# Varying an antibody Fv against a Fis family regulator

The target is a Fis family transcriptional regulator from Alteromonadales: MTKTQKQRDKQIRAALTKACESIKDSVAGFSYLTHTVDLNNEANTLKVNCYFEDTIVLNNADSEIEHLKSIILSQLASIKLPIKPSHIVFFAN

The starting antibody Fv: VH: QVQLQESGPGLVKPSETLSLTCTVSGFTRGYKVWHWVRQAPGKGLEWLGVIYGTTVAVYNTPFTSRLTISVDTSKNQFSLKLSSVTAADTAVYYCAREVDDSLLHWGQGTLVTVSS VL: EIVLTQSPDFQSVTPKEKVTITCRASQSVITSLHWYQQKPDQSPKLLIKHASTLESGIPSRFSGSGSGTDFTLTINSLEAEDAATYYCQQGYAVRDTFGQGTKLEIK

In silico complex, binder last:
């Protein structure tokens, strides 16, 4: 990774860490998130994988899912990284 | 039910700024993603740009120096400004809402004519 | 920029016949390819989202298929009200693109 890419990678991780902390405070049953990205094509390749505690919580979480997406998208927007909402994907543990 | 309605002047003089507003009514869920699309008479759809929430706009490459998209959340509106217009900017202008990557809700369109 | 090329540009068809329209992307859009119908003097209307999912309220004679770069819209039994221009659009990239359109008219 270049020096510029290392700095951008830190920004993305920091934004997603802040999102994760905010989600844990406000979204019941949320467990953790992970991400993948190609730093050469961030906006089209960033994928955020969000995990709920179990399938029952996930299946009943329609309003939580939209709130969770809004938190993530807002943190990424603060670092000038727009992504399609469908790149935020949800799973149950 | 979500409805979008474009408003603004139908006639704009060359070299001036085209300014349009899209008023949103009805309940919307989720993160807000707002688009502008235009269609010259007898031509296809041309994507102009998008704004994610209130802060991150992405413009079609030919328009990056002339186009501004903005949001006024207090009025449930988002806006288009296109500077330095020519006759080539004559078109029907549509606002649209993206839901799950597709453009689900469209305004009815407003014709803007650029003429002396 | 992801370029979408539709085929054909124009087709004159007989009612009740099957119609096939294709859309080819210059690079993969996975399944983020959507189809719109536009009748004269009307706004575009979403028909098919994510290559193959029929939007609510759209007649079942419409269907979509494909993934990656090659996509198809099918009208199984054409009705007179289906005379319109059809557009594909990719929502994979943050900069959207539309195909050039396919105009269908009734013989």
């Amino acid at each position: 990774m270049t020096k510029t890419q290392k700095q951008r990678d830190k920004q993305i991780r920091a934004a997603l860490t802040k999102a994760c902390e905010s989600i844990k405070d406000s979204v019941a049953g949320f467990s953790y998130l992970t991400h993948t990205v190609d730093l050469n094509n961030e906006a089209n390749t960033l994928k955020v994988n969000c995990y709920f505690e179990d399938t029952i919580v996930l299946n009943n979480a329609d309003s939580e899912i939209e709130h969770l997406k809004s938190i993530i998208l807002s943190q990424l927007a603060s670092i000038k990284l727009p992504i399609k909402p469908s790149h935020i994907v949800f799973f149950a543990n | 039910q979500v409805q979008l309605q474009e408003s603004g002047p139908g006639l704009v003089k060359p070299s001036e700024t085209l300014s349009l507003t899209c008023t949103v009514s009805g309940f919307t869920r989720g993160y807000k993603v707002w688009h502008w699309v235009r269609q010259a008479p007898g031509k296809g759809l041309e994507w102009l740009g998008v704004i994610y929430g209130t802060t991150v706009a992405v413009y079609n490459t030919p328009f990056t120096s002339r186009l501004t998209i903005s949001v006024d959340t207090s009025k449930n509106q988002f806006s288009l400004k296109l500077s330095s217009v020519t006759a080539a900017d004559t078109a029907v202008y549509y606002c649209a809402r993206e839901v799950d990557d597709s453009l689900l809700h469209w305004g009815q369109g407003t014709l803007v004519t650029v003429s002396s | 920029e992801i370029v979408l090329t539709q085929s054909p540009d124009f087709q004159s068809v007989t009612p009740k016949e099957k119609v096939t329209i294709t859309c080819r992307a210059s690079q993969s859009v996975i399944t983020s390819l959507h189809w719109y119908q536009q009748k004269p003097d009307q706004s575009p209307k979403l028909l098919i989202k994510h290559a193959s999912t029929l939007e609510s309220g759209i007649p079942s004679r419409f269907s979509g298929s494909g993934s990656g770069t090659d996509f198809t819209l099918t009208i199984n039994s054409l009705e007179a009200e289906d005379a319109a221009t059809y557009y594909c659009q990719q929502g994979y990239a943050v900069r959207d693109t539309f195909g050039q359109g396919t105009k269908l008219e009734i013989k």

Antibody residues are marked HC (heavy chain) or LC (light chain), and unmarked residues belong to the target. Numbering runs sequentially along each chain.

The site spans a helix bearing Glu66, Lys69, Ser70, Leu73 and Ala77, the stretch from Pro82 to Ser86, and a patch around Asn44. At the start, HC Tyr31 lies against the helix, CDR-H2 covers Pro82, and HC Glu98 and LC Asp96 form salt bridges with Lys84.

All structures and binding changes here are a computational model's predictions, not observations. Each candidate is built on and compared with the current lead, initially the starting Fv.

## HC Gly30Ser/LC Gly91Ser

Two glycines become serine: HC Gly30, which grazes Glu66 and Ser70, and LC Gly91, which just reaches Lys84. The predicted outcome for binding is a large decline.

The model finds no reliable placement for this candidate. Either position may need glycine's small size or backbone freedom.

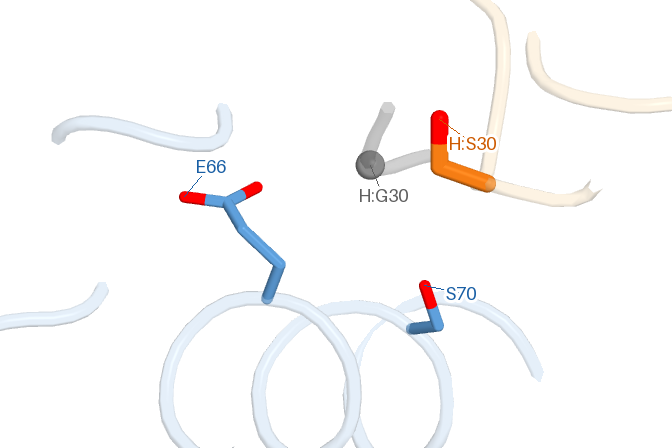
HC Gly30Ser is overlaid on the current lead's pose near Glu66 and Ser70, with the old residue gray, the new one orange and target residues blue. Throughout, dashed lines are the polar contacts of just the one model drawn; the text goes by what most predictions agree on, which may be fewer bonds.

## LC Ala93Gly

LC Ala93, in CDR-L3, lightly touches Asn44 and Lys84. When glycine is introduced here, predicted binding is greatly weakened.

No dependable pose emerges. Such light contacts hardly explain the loss, though glycine may make the loop too flexible.

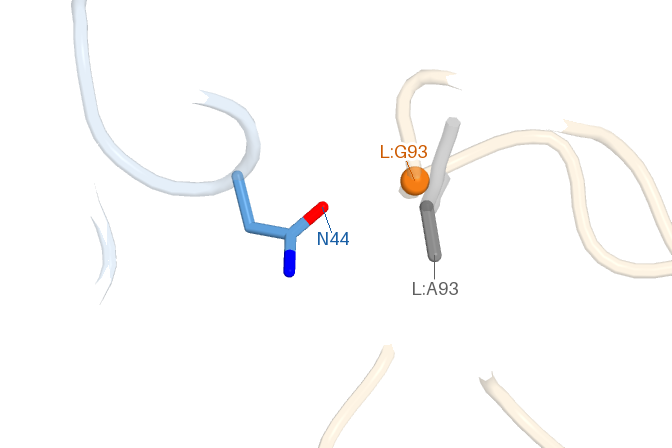
LC Ala93Gly is shown with Asn44.

## HC Arg29His/LC Gly91His

Histidine replaces both HC Arg29, which brushes Ser63, and LC Gly91, beside Lys84. The pair is likely very detrimental to binding.

The bound arrangement is uncertain. A ring in place of glycine could crowd CDR-L3, but losing the arginine may also matter.

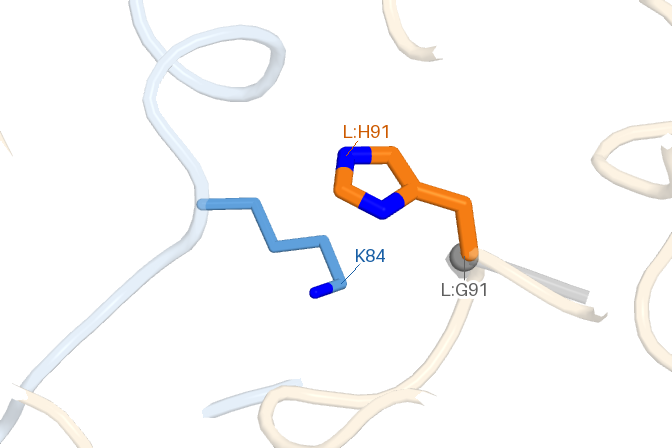
LC Gly91His is shown with Lys84.

## HC Asp100Leu/Asp101His

In CDR-H3, HC Asp100 has no lasting target contact, while HC Asp101 rests against Lys84 and hydrogen-bonds to Ser86. The computed outcome of changing them to leucine and histidine is a large loss.

The model cannot settle on a complex. Disrupting the Ser86 bond is a plausible cause, although neither change is tested alone.

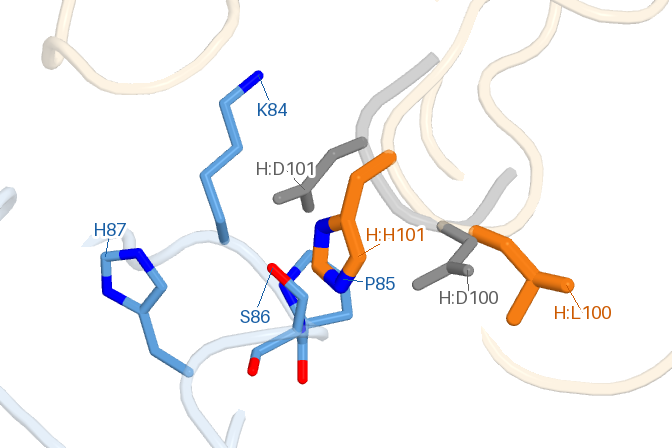
HC Asp100Leu/Asp101His is overlaid on the current lead's pose, with Lys84, Pro85, Ser86 and His87.

## LC Gly91Glu

LC Gly91, at the edge of Lys84, becomes glutamate. The modelled result is a steep decline in binding.

Despite the prospect of a salt bridge, no convincing pose appears. This isolated change suggests that the position has little room for a side chain.

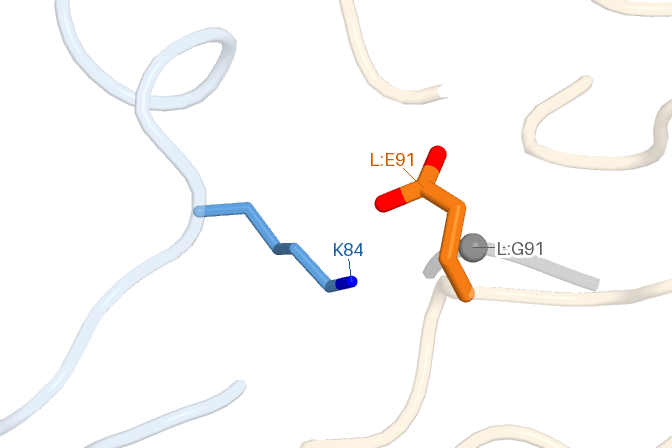
LC Gly91Glu is overlaid on the current lead's pose beside Lys84.

## HC Ser102Ala/LC Asp96Leu

HC Ser102 makes no consistent target contact, and LC Asp96 forms a salt bridge with Lys84. When they become alanine and leucine, predicted binding improves, making this candidate the current lead.

LC Leu96 only skims Lys84, while HC Tyr52 now packs against that lysine. HC Val56 leaves Pro82, and LC Val94 loses its contacts with Ala43 and Asn44. Removing one of several acids around Lys84 may ease repulsion or the cost of burying charge, though the alanine could contribute too.

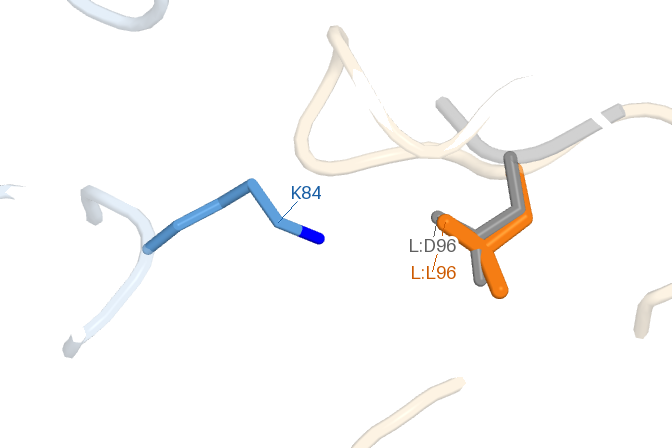
LC Asp96Leu is shown with Lys84.

## LC Tyr92Ser

In the current lead, LC Tyr92 hydrogen-bonds to Asn41 and lies against Asn44. Serine here is likely detrimental to binding.

It makes only glancing contact with Asn44 and Lys84, and HC Asp101 stops packing against Lys84. Serine keeps a hydroxyl but probably lacks the reach and surface that the ring provides.

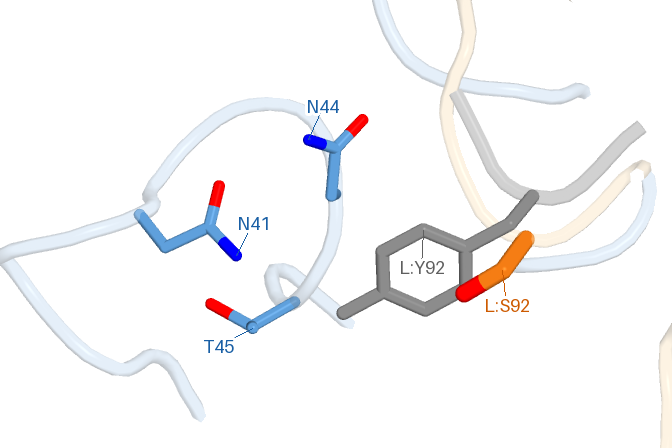
LC Tyr92Ser is shown with Asn41, Asn44 and Thr45.

## HC Gly30Ser/Tyr31Phe

HC Gly30 and HC Tyr31 both make backbone hydrogen bonds with Glu66, and the tyrosine nestles among Glu66, Lys69, Ser70, Leu73 and Pro85. The predicted outcome of switching to serine and phenylalanine is essentially no change, so the current lead stays.

Phenylalanine keeps that packing except at Ser70, the backbone bonds disappear, and HC Tyr52 trades Lys84 for Leu73. The ring seems to matter more than its hydroxyl. Tolerance of this serine also points toward LC Gly91Ser as the first candidate's problem, although the background differs.

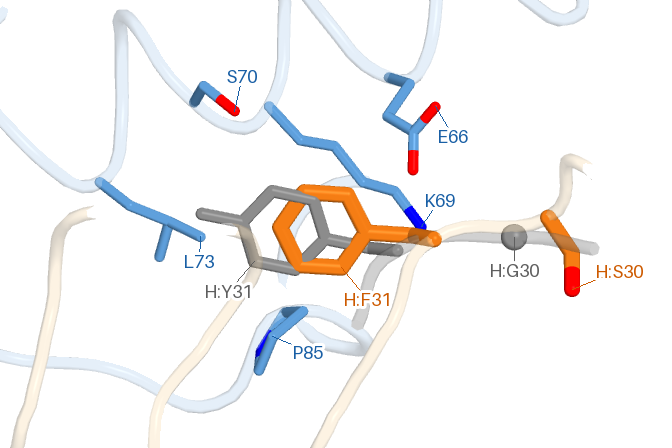
HC Gly30Ser/Tyr31Phe is shown with Glu66, Lys69, Ser70, Leu73 and Pro85.

## HC Asp101Gln/LC Tyr92Leu

Glutamine replaces HC Asp101, the partner of Lys84 and Ser86, and leucine replaces LC Tyr92, the partner of Asn41 and Asn44. The expected outcome is a large decline in binding.

No trustworthy pose results. Leucine's side chain cannot hydrogen-bond, and glutamine is neutral and longer than aspartate, so both anchors may be disturbed.

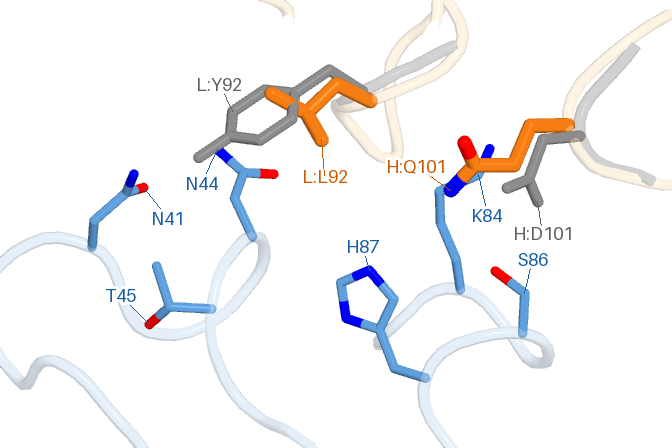
HC Asp101Gln/LC Tyr92Leu is overlaid on the current lead's pose near Asn41, Asn44, Lys84 and Ser86.

## HC Tyr31Asn/LC Ala93Gln

HC Tyr31 spans the helix and Pro85, while LC Ala93 grazes Asn44 and Lys84. When asparagine and glutamine take their places, modelled binding is severely weakened.

The antibody cannot be placed with confidence. Small, polar asparagine probably covers Leu73 and Pro85 poorly, and glutamine may separately upset CDR-L3.

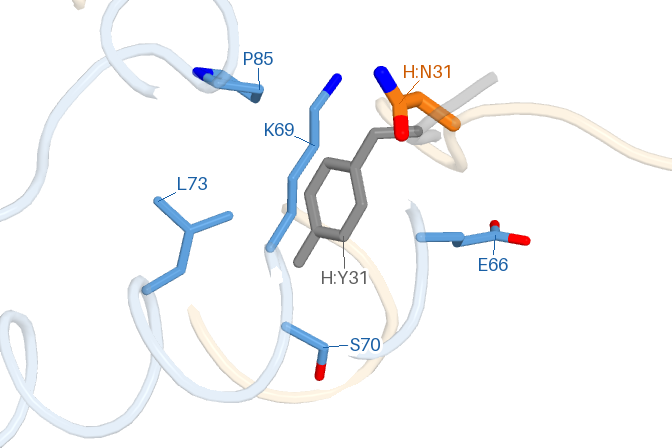
HC Tyr31Asn is shown with Glu66, Lys69, Ser70, Leu73 and Pro85.

## HC Tyr52Leu/Val56Tyr

In CDR-H2, HC Tyr52 contacts Lys84 and Pro85, and HC Val56 contacts Leu73 and Ala77. Changing them to leucine and tyrosine is likely harmful to binding.

HC Leu52 meets Pro82 instead, and HC Tyr56 sits on Ala77 and Pro82. Contact with Pro82 apparently does not repay the packing lost at Leu73, Lys84 and Pro85.

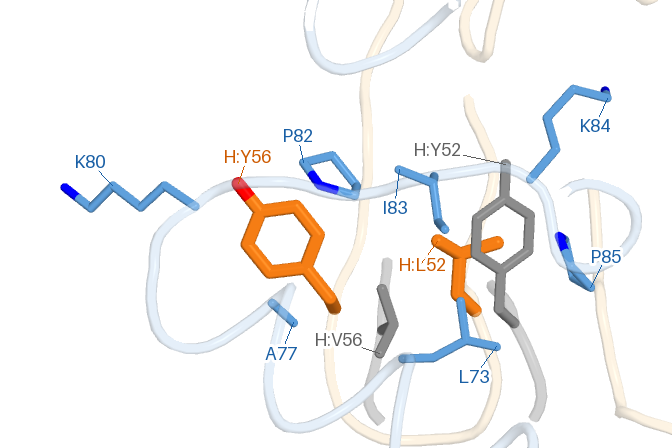
HC Tyr52Leu/Val56Tyr is shown with target residues including Leu73, Ala77, Pro82, Lys84 and Pro85.

## HC Thr55Ser/LC Gly91Asp

HC Thr55 brushes Ser74, and LC Gly91 makes a backbone hydrogen bond with Lys84 in the current lead. The computed outcome of substituting serine and aspartate is a loss of binding.

Serine keeps the light touch, while aspartate keeps the backbone bond and adds a salt bridge to Lys84. However, HC Glu98 loses its own bridge, and HC Asp101 its packing on that lysine. The new side chain may simply displace existing partners in a crowded spot.

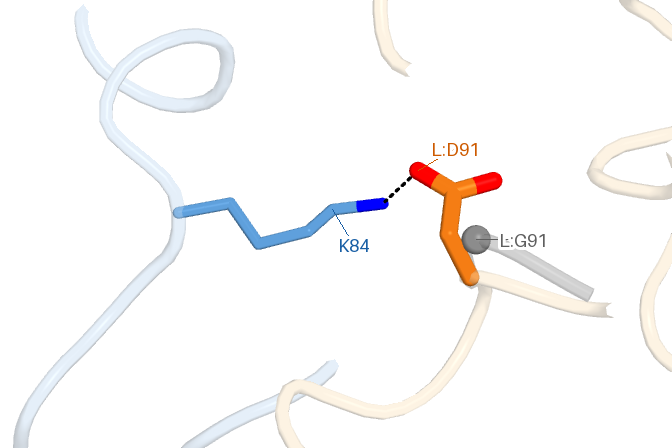
LC Gly91Asp is shown with Lys84.

## LC Arg95Leu

LC Arg95, a CDR-L3 residue without persistent target contact, becomes leucine. The predicted outcome is an improvement, and this candidate becomes the current lead.

Leucine does not steadily engage the target either, and elsewhere HC Tyr31 exchanges packing on Ser70 for a hydrogen bond. These contacts do not clearly explain the gain, which may come from loop shape or less positive charge near Lys84.

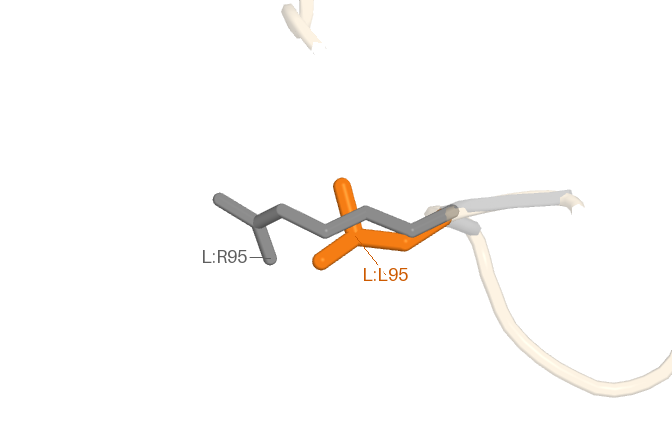
LC Arg95Leu is shown with no target residue close enough to draw.

## HC Tyr31Phe/Glu98Asp

HC Tyr31 hydrogen-bonds to Ser70 and packs against Glu66, Lys69, Leu73 and Pro85, while HC Glu98 forms a salt bridge with Lys84. When phenylalanine and aspartate are introduced, predicted binding improves, and both enter the current lead.

Phenylalanine preserves the packing without the hydrogen bond. The shorter HC Asp98 lets go of Lys84, which gains a backbone hydrogen bond with LC Ala93. Since phenylalanine was earlier part of a neutral pair, the rearrangement at Lys84 may be responsible, but no candidate isolates it.

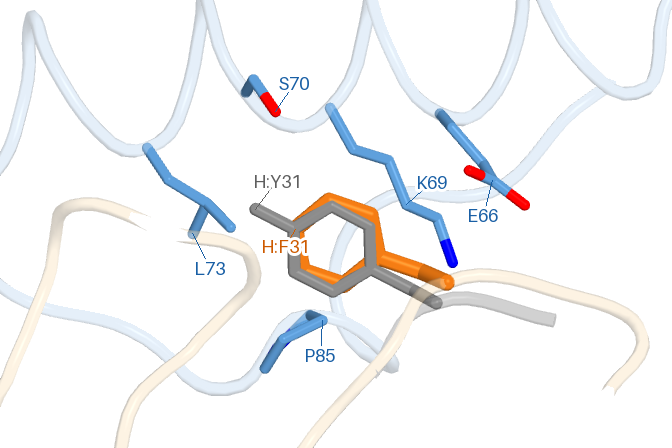
HC Tyr31Phe is shown with Glu66, Lys69, Ser70, Leu73 and Pro85.

## HC Phe31Met/LC Tyr92Trp

Methionine replaces HC Phe31, which covers the helix and Pro85, and tryptophan replaces LC Tyr92, which engages Asn41 and Asn44. The pair is likely highly detrimental to binding.

Methionine still lies on the helix and Pro85, adding a backbone bond to Glu66. Tryptophan keeps Asn44 but loses the Asn41 bond, and LC Ala93 loses its bond to Lys84. Meanwhile, HC Asp101 gains a salt bridge to Lys84, and LC Val94 regains Ala43 and Asn44. The lost hydrogen bonds and phenyl ring may outweigh these additions.

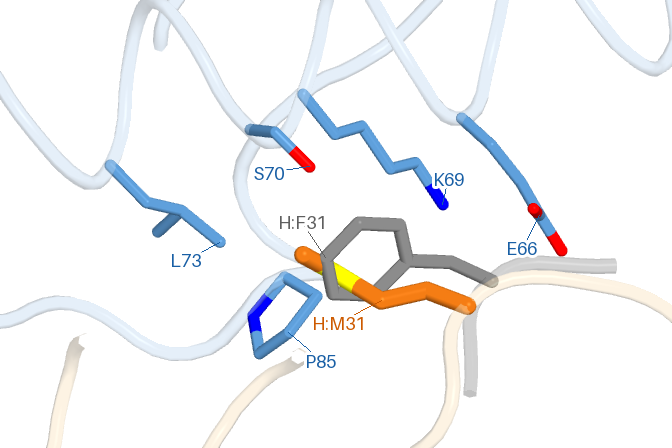
HC Phe31Met is shown with Glu66, Lys69, Ser70, Leu73 and Pro85.

## The best design

The best design carries HC Tyr31Phe/Glu98Asp/Ser102Ala and LC Arg95Leu/Asp96Leu, and is predicted to bind far better than the starting Fv.

Its sequence: VH: QVQLQESGPGLVKPSETLSLTCTVSGFTRGFKVWHWVRQAPGKGLEWLGVIYGTTVAVYNTPFTSRLTISVDTSKNQFSLKLSSVTAADTAVYYCARDVDDALLHWGQGTLVTVSS VL: EIVLTQSPDFQSVTPKEKVTITCRASQSVITSLHWYQQKPDQSPKLLIKHASTLESGIPSRFSGSGSGTDFTLTINSLEAEDAATYYCQQGYAVLLTFGQGTKLEIK

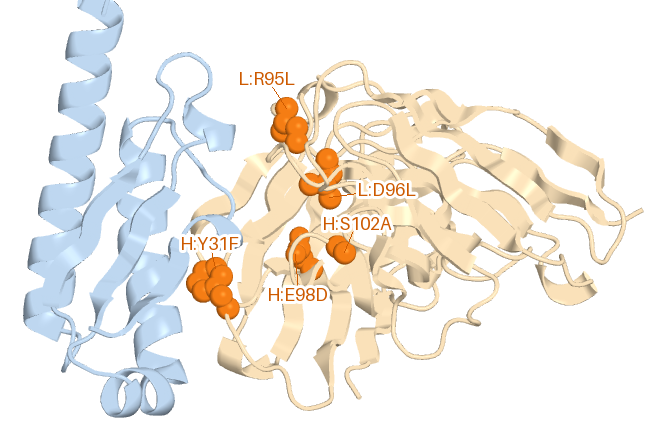
The final complex shows the target in pale blue, the antibody in pale orange and side chains that differ from the start as orange spheres.

## What this target wants

Along the helix, the predictions favor phenylalanine or tyrosine at HC 31, covering Leu73 and Pro85. They also prefer keeping aromatic HC Tyr52 together with compact HC Val56. At Asn41 and Asn44, they favor LC Tyr92, which combines a ring with a hydroxyl.

Around Lys84, the preferred arrangement uses backbone hydrogen bonds from LC Gly91 and LC Ala93, with HC Asp101 packing alongside and bonding to Ser86. Leucines at LC 95 and LC 96 and the shorter acid at HC 98 suit this arrangement.

The predictions argue against adding a side chain at LC 91, loosening LC 93 to glycine, or giving up the aromatic rings. Nor do they reward collecting salt bridges to Lys84: the best design holds that lysine through packing and backbone hydrogen bonds.